Biochemist: We have an antibody Fv against the Sigma 54 modulation protein / S30EA ribosomal protein from Tautonia. The sequences are these.
Target: MRVVVRGVGVVVDRAIREHAGRRVGSALGRFGPRLGRVTLRLSIDGGSAVPGVRCGVTLGMPDGSVGVEDSGDEAFEAISRAVDRAGRALGREVDRRRAAI
Starting binder, heavy then light chain: VH: QVQLVESGAEVKKPGSSVKVSCKASGGAFLAYAVSWVRQAPGRGLEWMGRFNPLLGAANYAQNFPGRVTITADKSTSTVYMELRSLTSDDTAVYYCARGSSSSHLGVWGQGTMVTVSS VL: AIRMTQSPSTLSASVGDRVTITCRASQTSKNRRAWYQQKPGKAPKLLIYDISTLQSGVPSRFSGSGSGTEFTLTISSLQPDDFATYYCQQKDKSGIITFGQGTRLEIK

Backbone model:
Amino acid sequence: MRVVVRGVGVVVDRAIREHAGRRVGSALGRFGPRLGRVTLRLSIDGGSAVPGVRCGVTLGMPDGSVGVEDSGDEAFEAISRAVDRAGRALGREVDRRRAAI
Amino acid sequence: QVQLVESGAEVKKPGSSVKVSCKASGGAFLAYAVSWVRQAPGRGLEWMGRFNPLLGAANYAQNFPGRVTITADKSTSTVYMELRSLTSDDTAVYYCARGSSSSHLGVWGQGTMVTVSS
Amino acid sequence: AIRMTQSPSTLSASVGDRVTITCRASQTSKNRRAWYQQKPGKAPKLLIYDISTLQSGVPSRFSGSGSGTEFTLTISSLQPDDFATYYCQQKDKSGIITFGQGTRLEIK
């Protein structure tokens, strides 16, 4: 499982990358054998009355992908919320594939 | 290597205002929100609010209704906290603080003593 | 806003003791939770964040746990350097930060 973090208008430093790695490990580690690349994309979410940071998560698997997004008041929180959502979404996708066999 | 350096101690009269500065060095200023936390002598920690330089937005604790303004100057990597309508109850050390490994406050300034007395 | 209550307010203990400090929030929450240590005349120091993650450089005798409305800081074998005041903290979904009232850990 490889974690890539990119930003558009958001500075991604070592601390933010390390936080992303810890959150991905905590929320997604149980799926590690199924995951190739986990990509996090940070941007400014300026479309609301209260600005925030948006985080999009794409979970790469040999047989498809799962994509989700969430936001927060800053990069650490946006990452945490998006990665937690991704873990729930991946859990549902794994359960669906198991039932189809 | 990230440091937060605050402005010097202040003595103020009741009814006046104070503006404390917090200069960031050794790190990415725009990446992190800066909080202000105060501590009256012998008392606990009290979060006052936060400013996020990236978003240009502040959030405030409700226990300072209309009295606190937090701003920043990106060109100098400095965050300011202004507290208005001072009373003796505002005598405290004022800290700036920010995240370092998470959104929790891992880096702190040295503190600025503000004394309010007539 | 709903308060966080930290217990005990003062704790007397000896070097080598196992001590536990508890923080209770008034509602169940996914809030971000942390513990800080403060010595007189010094700024607070982050010990533990996200309930159980040790900040870099914090000794392994410190640990955190919790779920629901309650979370704890444990020092497994108290050292002389550990006599200080401890604060719990949470950050709610909207980004508001609240501290507990503090626990002063004193030598017995």
């Amino acid at each position: 499982m490889r974690v890539v973090v990119r930003g558009v208008g958001v500075v991604v430093d070592r601390a933010i990358r390390e936080h992303a790695g810890r959150r991905v490990g905590s929320a997604l580690g149980r799926f590690g054998p199924r995951l190739g690349r986990v990509t996090l994309r940070l941007s400014i979410d300026g479309g609301s009355a209260v600005p925030g940071v948006r985080c999009g998560v794409t979970l790469g698997m040999p047989d498809g992908s799962v994509g989700v997004e969430d936001s927060g008041d800053e990069a650490f929180e946006a990452i945490s919320r998006a990665v937690d959502r991704a873990g729930r979404a991946l859990g549902r996708e794994v359960d669906r594939r198991r039932a189809a066999i | 290597q990230v440091q937060l350096v605050e402005s010097g101690a202040e003595v103020k009269k009741p009814g006046s205002s104070v503006k404390v500065s917090c200069k960031a060095s050794g790190g990415a200023f725009l990446a992190y929100a800066v909080s202000w936390v105060r501590q009256a002598p012998g008392r606990g920690l009290e979060w006052m609010g936060r400013f996020n330089p990236l978003l240009g937005a502040a959030n405030y604790a409700q226990n300072f209704p209309g009295r606190v303004t937090i701003t920043a100057d990106k060109s100098t990597s400095t965050v300011y906290m202004e507290l208005r309508s001072l009373t003796s109850d505002d005598t405290a050390v004022y800290y700036c603080a920010r995240g370092s490994s998470s959104s929790h406050l891992g880096v702190w300034g040295q503190g600025t003593m503000v004394t309010v007395s007539s | 806003a709903i308060r966080m209550t930290q217990s005990p307010s003062t704790l007397s203990a000896s070097v080598g003791d196992r001590v536990t400090i508890t923080c209770r929030a008034s509602q169940t929450s996914k809030n971000r939770r942390a513990w800080y240590q403060q010595k007189p005349g010094k700024a607070p120091k982050l010990l533990i964040y996200d309930i159980s993650t040790l900040q870099s450089g914090v000794p392994s005798r410190f640990s955190g746990s919790g779920s629901g409305t309650e979370f704890t800081l444990t020092i497994s074998s108290l050292q002389p350097d550990d006599f200080a005041t401890y604060y719990c903290q949470q950050k709610d979904k909207s980004g508001i930060i609240t501290f507990g009232q503090g626990t002063r850990l004193e030598i017995k």
Residues are numbered sequentially along each chain shown. Binder residues carry the prefix H: or L:, and target residues have none. Where does the binder sit?

Structural biologist: It sits on a surface that mixes acids with greasy patches. H:Arg50 and L:Lys91 form salt bridges with Asp73, L:Lys91 also reaches Glu74, and L:Arg32 pairs with Glu77. H:Tyr32 hydrogen-bonds to Asp13 and packs against Phe76. H:Leu54 lies on Val10 and Ile44, and H:Leu55 on Pro51 and Gly52. All of this, poses and outcomes alike, is computed by a structure prediction model rather than measured, and real binding may differ.

Biochemist: The first trial pairs H:Y32W, in CDR-H1, with L:K91E, in CDR-L3. One swaps aromatic for aromatic, the other reverses a charge. What happens?

Structural biologist: The pair scores far below the incumbent, which stays. The model can't place the variant reliably, so there are no new contacts to compare. Glu91 would probably repel Asp73 and Glu74, where the lysine had paired with them, but the trial can't separate the two swaps.

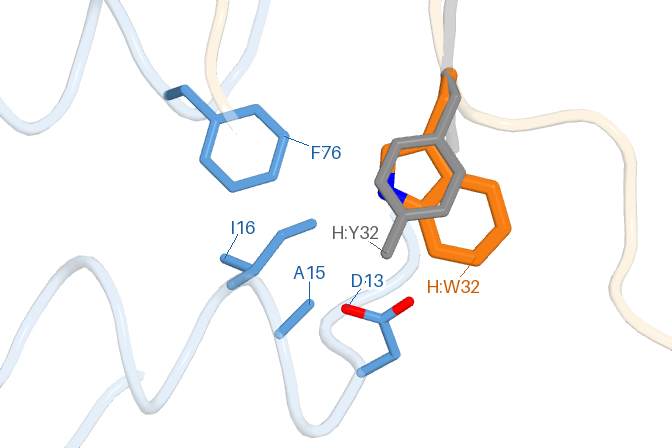
H:Y32W close-up, old side chain gray, new one orange, target residues Asp13, Ala15, Ile16 and Phe76 blue. In every panel, a dashed line is a polar contact in that particular model; the text follows the consensus of the predictions, so the two can differ.

Biochemist: Next, H:L55I in CDR-H2 together with L:K91V. Leucine becomes its branched isomer, and lysine gives way to a neutral side chain.

Structural biologist: A large predicted loss, so the incumbent is kept. Again no dependable placement emerges. Valine can't make the salt bridges that L:Lys91 has with Asp73 and Glu74, which may contribute, though H:Ile55 changes too.

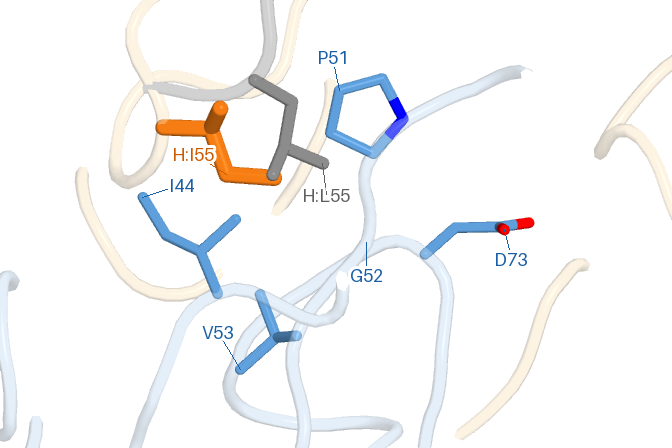
H:L55I beside target residues Ile44, Pro51, Gly52, Val53 and Asp73.

Biochemist: The third trial joins H:Y32I in CDR-H1 to H:N52R in CDR-H2.

Structural biologist: The predicted effect is negative, and the incumbent remains. H:Ile32 still packs on Phe76 but loses the hydrogen bond to Asp13, as a hydrocarbon side chain must. The side chain of H:Asn52 had bonded to the backbone of Asp73; H:Arg52 bonds to the backbone of Pro51 instead. H:Leu54 also leaves Ile44. How much each swap costs is unresolved.

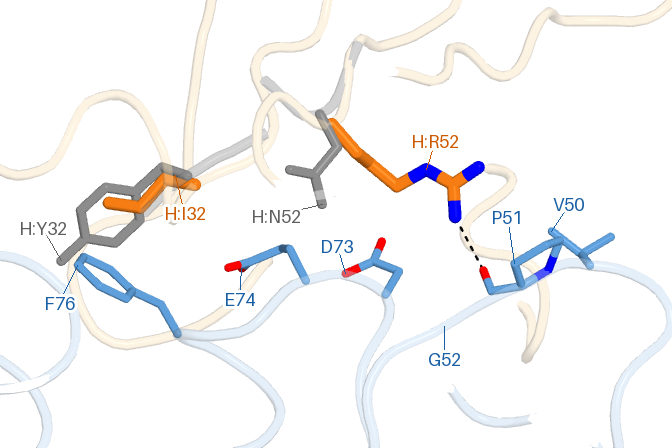
H:Y32I and H:N52R with target residues Val50, Pro51, Gly52, Asp73, Glu74 and Phe76.

Biochemist: Then H:L55A trims a side chain in CDR-H2, while H:S102E adds an acid in CDR-H3.

Structural biologist: Together they are predicted to impair binding severely, so neither is carried forward. The variant has no trustworthy pose. H:Leu55 had covered Pro51 and Gly52, and alanine offers less surface for that. H:Ser102 made only slight contact with His19 and Phe76. The new acid may suit this acidic neighborhood poorly, but the blame can't be divided.

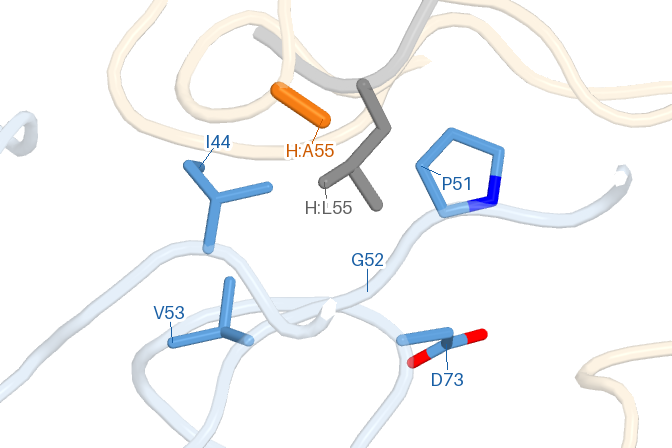
H:L55A near target residues Ile44, Pro51, Gly52, Val53 and Asp73.

Biochemist: Now two neighbors in CDR-L3 change at once: L:S94R and L:G95L.

Structural biologist: Predicted affinity is much higher, and this pair becomes the incumbent. L:Gly95 had grazed Asp73; L:Leu95 packs on Val50 and Asp73. L:Arg94 only brushes Ala49 and Val50. The whole pose shifts: H:Ala28 now meets Ala15 and His19, and H:Leu30 meets Asp13, while the H:Tyr32 bond to Asp13 and the H:Arg50 salt bridge disappear. Added greasy surface beside Val50 is a plausible reason, but the swaps were never tested apart.

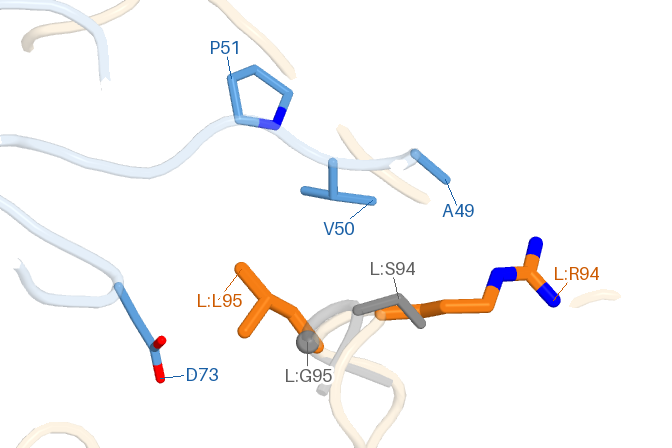
L:G95L and L:S94R beside target residues Ala49, Val50, Pro51 and Asp73.

Biochemist: On that new incumbent, H:N59D in CDR-H2 is combined with L:R94L.

Structural biologist: This scores far below it, and the incumbent holds. No pose is reliable enough to read. H:Asn59 had packed on Val50, and a charged aspartate is likely a poorer partner for that greasy residue. The simultaneous loss of L:Arg94 leaves the cause open.

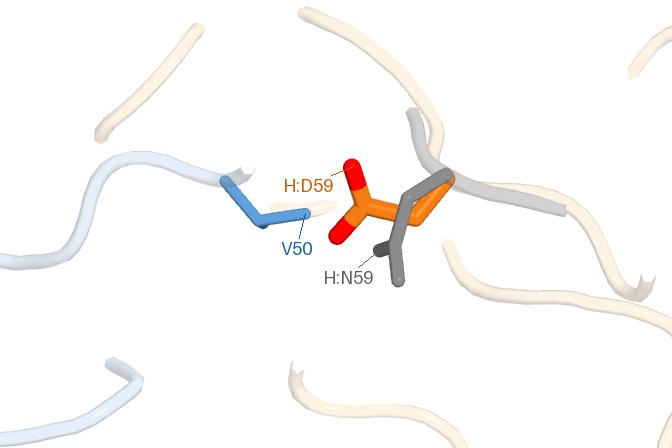
H:N59D next to target residue Val50.

Biochemist: Two CDR-H1 swaps follow, H:A28S and H:Y32N. Both bring in small or polar side chains.

Structural biologist: A predicted loss; the incumbent stays. H:Ser28 gives up Ala15 and His19 for Phe76. H:Asn32 trades packing on Phe76 for a hydrogen bond to Glu74. H:Arg50 and H:Asn52 both lose their bonds to the backbone of Asp73. Losing an aromatic ring beside Phe76 may hurt, though H:A28S shares the result.

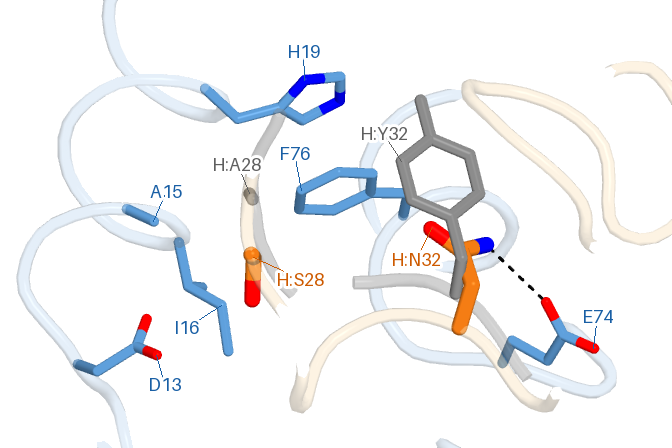
H:A28S and H:Y32N with target residues Asp13, Ala15, Ile16, His19, Glu74 and Phe76.

Biochemist: H:A28S returns, this time with H:N52R.

Structural biologist: Predicted affinity is far lower, so the incumbent is unchanged. Locally the contacts look respectable: H:Ser28 bonds to Asp13 and keeps Ala15, and H:Arg52 bonds to the backbones of Pro51 and Asp73. Elsewhere, H:Ala31 loses its backbone bonds to Ala75 and Phe76, and H:Ala33 loses its own to Glu74. The bulkier arginine may disturb the fit, but the pairing prevents a firm assignment.

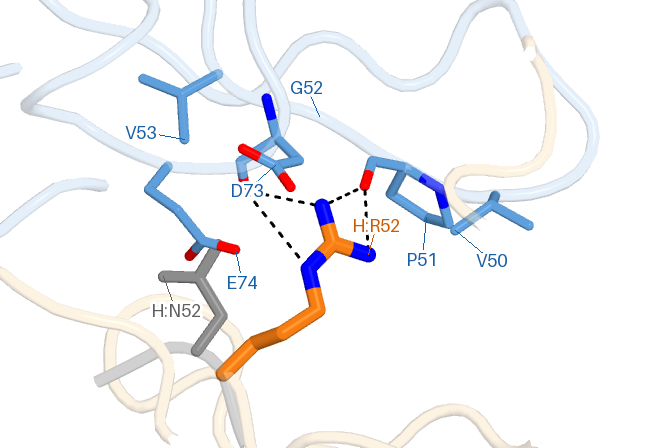
H:N52R near target residues Val50, Pro51, Gly52, Val53, Asp73 and Glu74.

Biochemist: And H:A28S once more, now with H:S101G in CDR-H3?

Structural biologist: Another large predicted loss, with nothing carried forward. H:Ser28 keeps Ala15 but drops His19. Position 101 touches Phe76 only lightly before and after, and H:Tyr32 even gains contact with Glu74. These modest changes don't explain so large a drop.

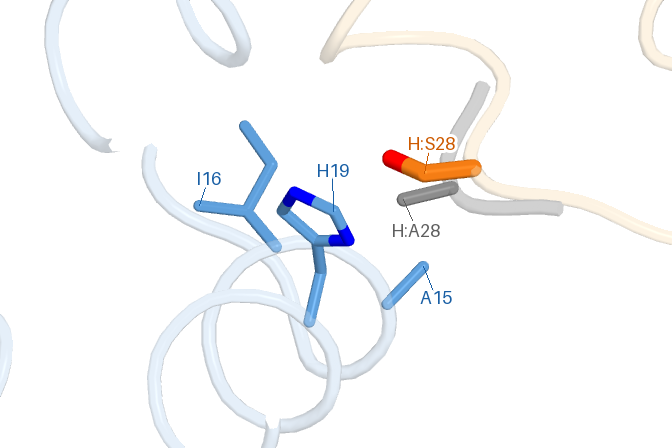
H:A28S beside target residues Ala15, Ile16 and His19.

Biochemist: A single swap this time: H:S103P in CDR-H3.

Structural biologist: It is predicted to impair binding, and the incumbent stands. H:Ser103 hydrogen-bonds to Asp73 and Glu77 and packs on Asp73 and Glu74. H:Pro103 merely packs on Glu77. Proline's side chain can't hydrogen-bond, which probably accounts for part of the loss.

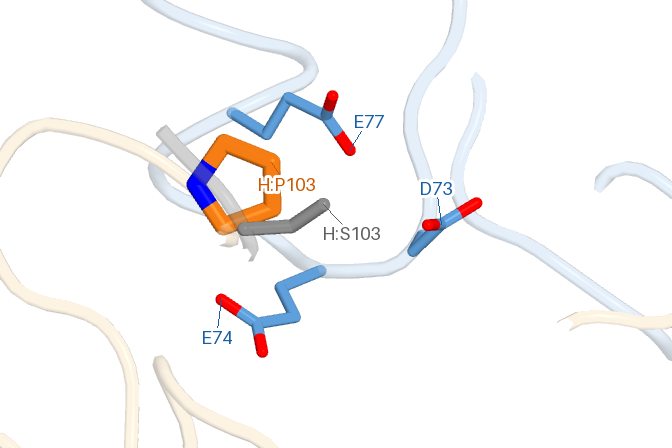
H:S103P with target residues Asp73, Glu74 and Glu77.

Biochemist: Next, H:L54F in CDR-H2 with H:S100A in CDR-H3.

Structural biologist: The pair scores above the incumbent and replaces it. H:Leu54 had packed on Val10 and Val53; H:Phe54 keeps both and adds Leu42 and Ala75. Position 100 touches Phe76 lightly either way. The gain comes despite lost contacts from H:Arg50, H:Asn59 and H:Ser103. The larger aromatic side chain probably fills the greasy patch better, though H:S100A hasn't been tested separately.

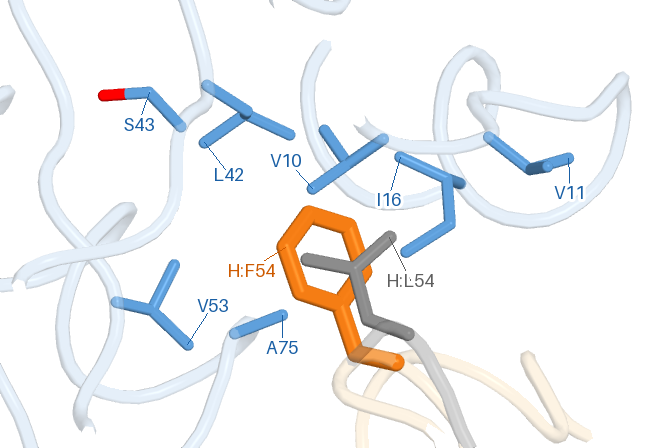
H:L54F among target residues Val10, Val11, Ile16, Leu42, Ser43, Val53 and Ala75.

Biochemist: With those two in place, L:L95Y puts an aromatic ring in CDR-L3.

Structural biologist: The predicted effect is strongly negative, and leucine is retained. Curiously, L:Tyr95 still packs on Val50 and Asp73, while salt bridges appear from H:Arg50 to Asp73 and from L:Arg32 to Glu77. The only listed loss is H:Ala28 against Ala15. The contacts don't explain the result.

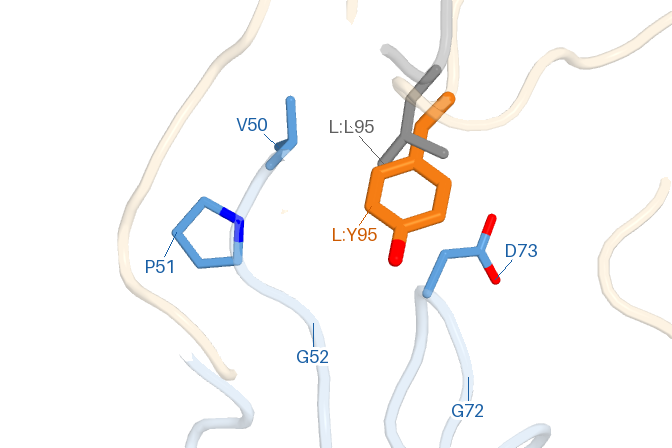
L:L95Y near target residues Val50, Pro51, Gly52, Gly72 and Asp73.

Biochemist: H:L55T comes alone, replacing a greasy side chain in CDR-H2 with a smaller, more polar one.

Structural biologist: Binding is predicted to improve, and the swap is adopted. H:Thr55 keeps Ile44 and Pro51 but releases Gly52. Next door, H:Phe54 gains Ser43 and Ile44, and H:Ala57 gains Pro51. Perhaps the smaller threonine gives its neighbors room to settle.

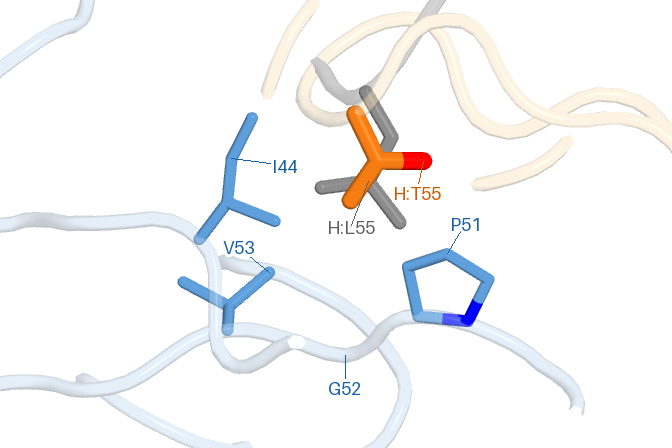
H:L55T with target residues Ile44, Pro51, Gly52 and Val53.

Biochemist: What of H:A33Y, a much bigger side chain in CDR-H1?

Structural biologist: A large predicted loss leaves the incumbent in place. H:Ala33 packs on Glu74 and bonds to it through its backbone. H:Tyr33 bonds to Glu74 and to the backbone of Glu77, but the binder adopts a different pose. The likely problem is bulk where only a small side chain fits.

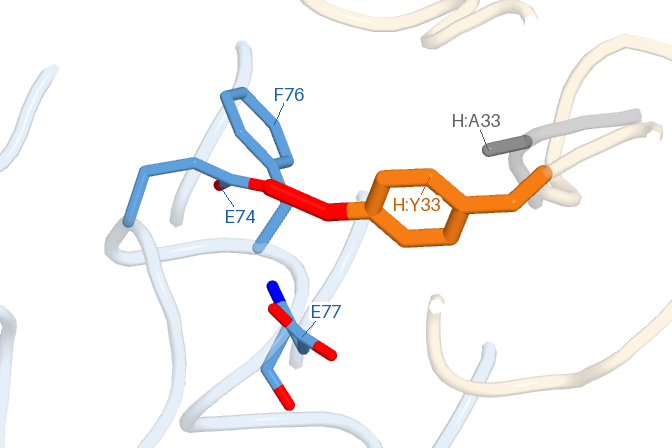
H:A33Y beside target residues Glu74, Phe76 and Glu77.

Biochemist: Then H:F54H is tried alongside H:S103D.

Structural biologist: Predicted affinity falls far below the incumbent's, so both are dropped. There is no reliable pose. H:Phe54 had covered seven target residues, from Val10 to Ala75, most of them greasy; histidine is more polar and probably suits them less. H:Ser103 had packed on Phe76, and an acid there may also hurt.

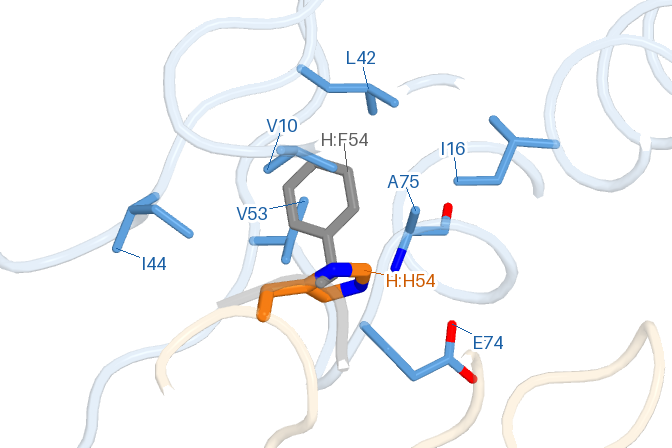
H:F54H near target residues Val10, Ile16, Leu42, Ile44, Val53, Glu74 and Ala75.

Biochemist: H:A33L now goes in with H:S103G.

Structural biologist: This also scores far below, and the incumbent survives. The model again settles on no clear arrangement. Leucine's extra bulk at position 33 could be the trouble, as with tyrosine, but H:Gly103 also removes a side chain that packed on Phe76.

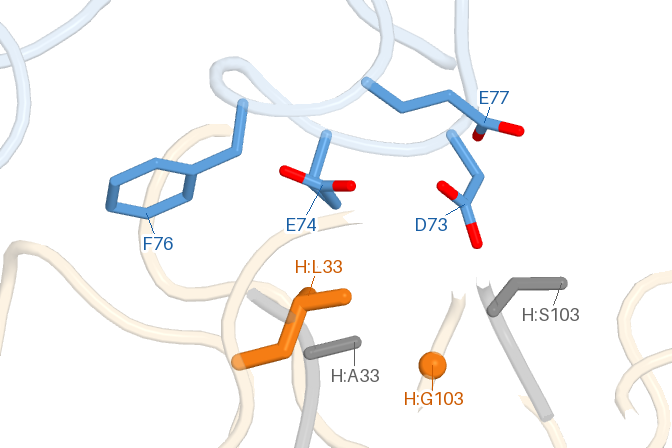
H:A33L and H:S103G with target residues Asp73, Glu74, Phe76 and Glu77.

Biochemist: Finally H:N52R by itself, without a partner to confuse matters.

Structural biologist: It is predicted to impair binding badly, and asparagine stays. H:Arg52 packs on Asp73 but loses the side-chain bond to its backbone. The pose shifts: H:Tyr32 regains Asp13, while H:Ala28 leaves Ala15 and His19, and H:Ala31 loses its backbone bond to Ala75. Arginine is probably too large for asparagine's place, even beside an acid.

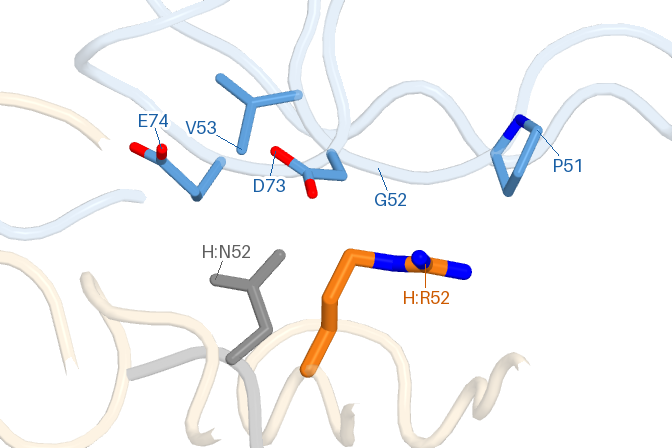
H:N52R beside target residues Pro51, Gly52, Val53, Asp73 and Glu74.

Biochemist: So which design is best overall?

Structural biologist: The one carrying H:L54F, H:L55T, H:S100A, L:S94R and L:G95L, which scores far above the start.
Final binder, heavy then light chain: VH: QVQLVESGAEVKKPGSSVKVSCKASGGAFLAYAVSWVRQAPGRGLEWMGRFNPFTGAANYAQNFPGRVTITADKSTSTVYMELRSLTSDDTAVYYCARGASSSHLGVWGQGTMVTVSS VL: AIRMTQSPSTLSASVGDRVTITCRASQTSKNRRAWYQQKPGKAPKLLIYDISTLQSGVPSRFSGSGSGTEFTLTISSLQPDDFATYYCQQKDKRLIITFGQGTRLEIK

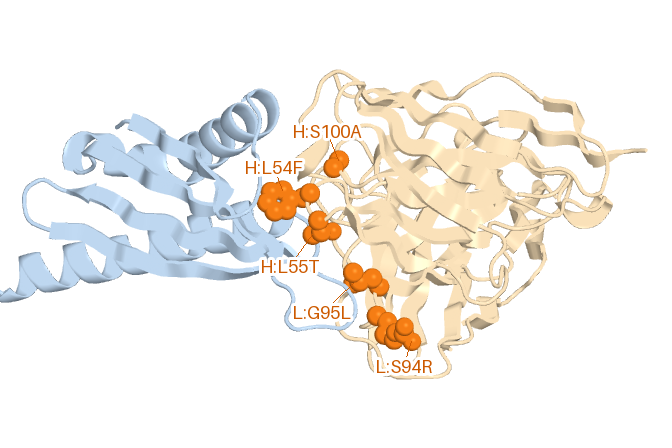
The whole final complex, target pale blue and binder pale orange, with side chains that differ from the start as orange spheres.

Biochemist: What does this target want from a binder?

Structural biologist: The predictions favor a large aromatic at H:54, over the greasy patch of Val10, Ile16, Leu42, Ile44, Val53 and Ala75. Beside it, they favor threonine over leucine at H:55. They favor asparagine at H:52, bonding to the backbone of Asp73, and arginine there loses even alone. H:33 should stay small: tyrosine fails alone, and leucine fails in a pair. L:95 favors leucine against Val50 and Asp73; tyrosine is much worse, for reasons the contacts don't show.

Other lessons are less certain. Serine at H:103 beats proline directly, but aspartate and glycine were tried only in pairs. Every replacement of H:Tyr32, which packs on Phe76, and of H:Ala28, by Ala15 and His19, loses, yet always with a second swap. The same doubt covers aspartate at H:59. Near Asp73, Glu74 and Glu77, adding acids to the binder looks unwise, though each attempt came with another change.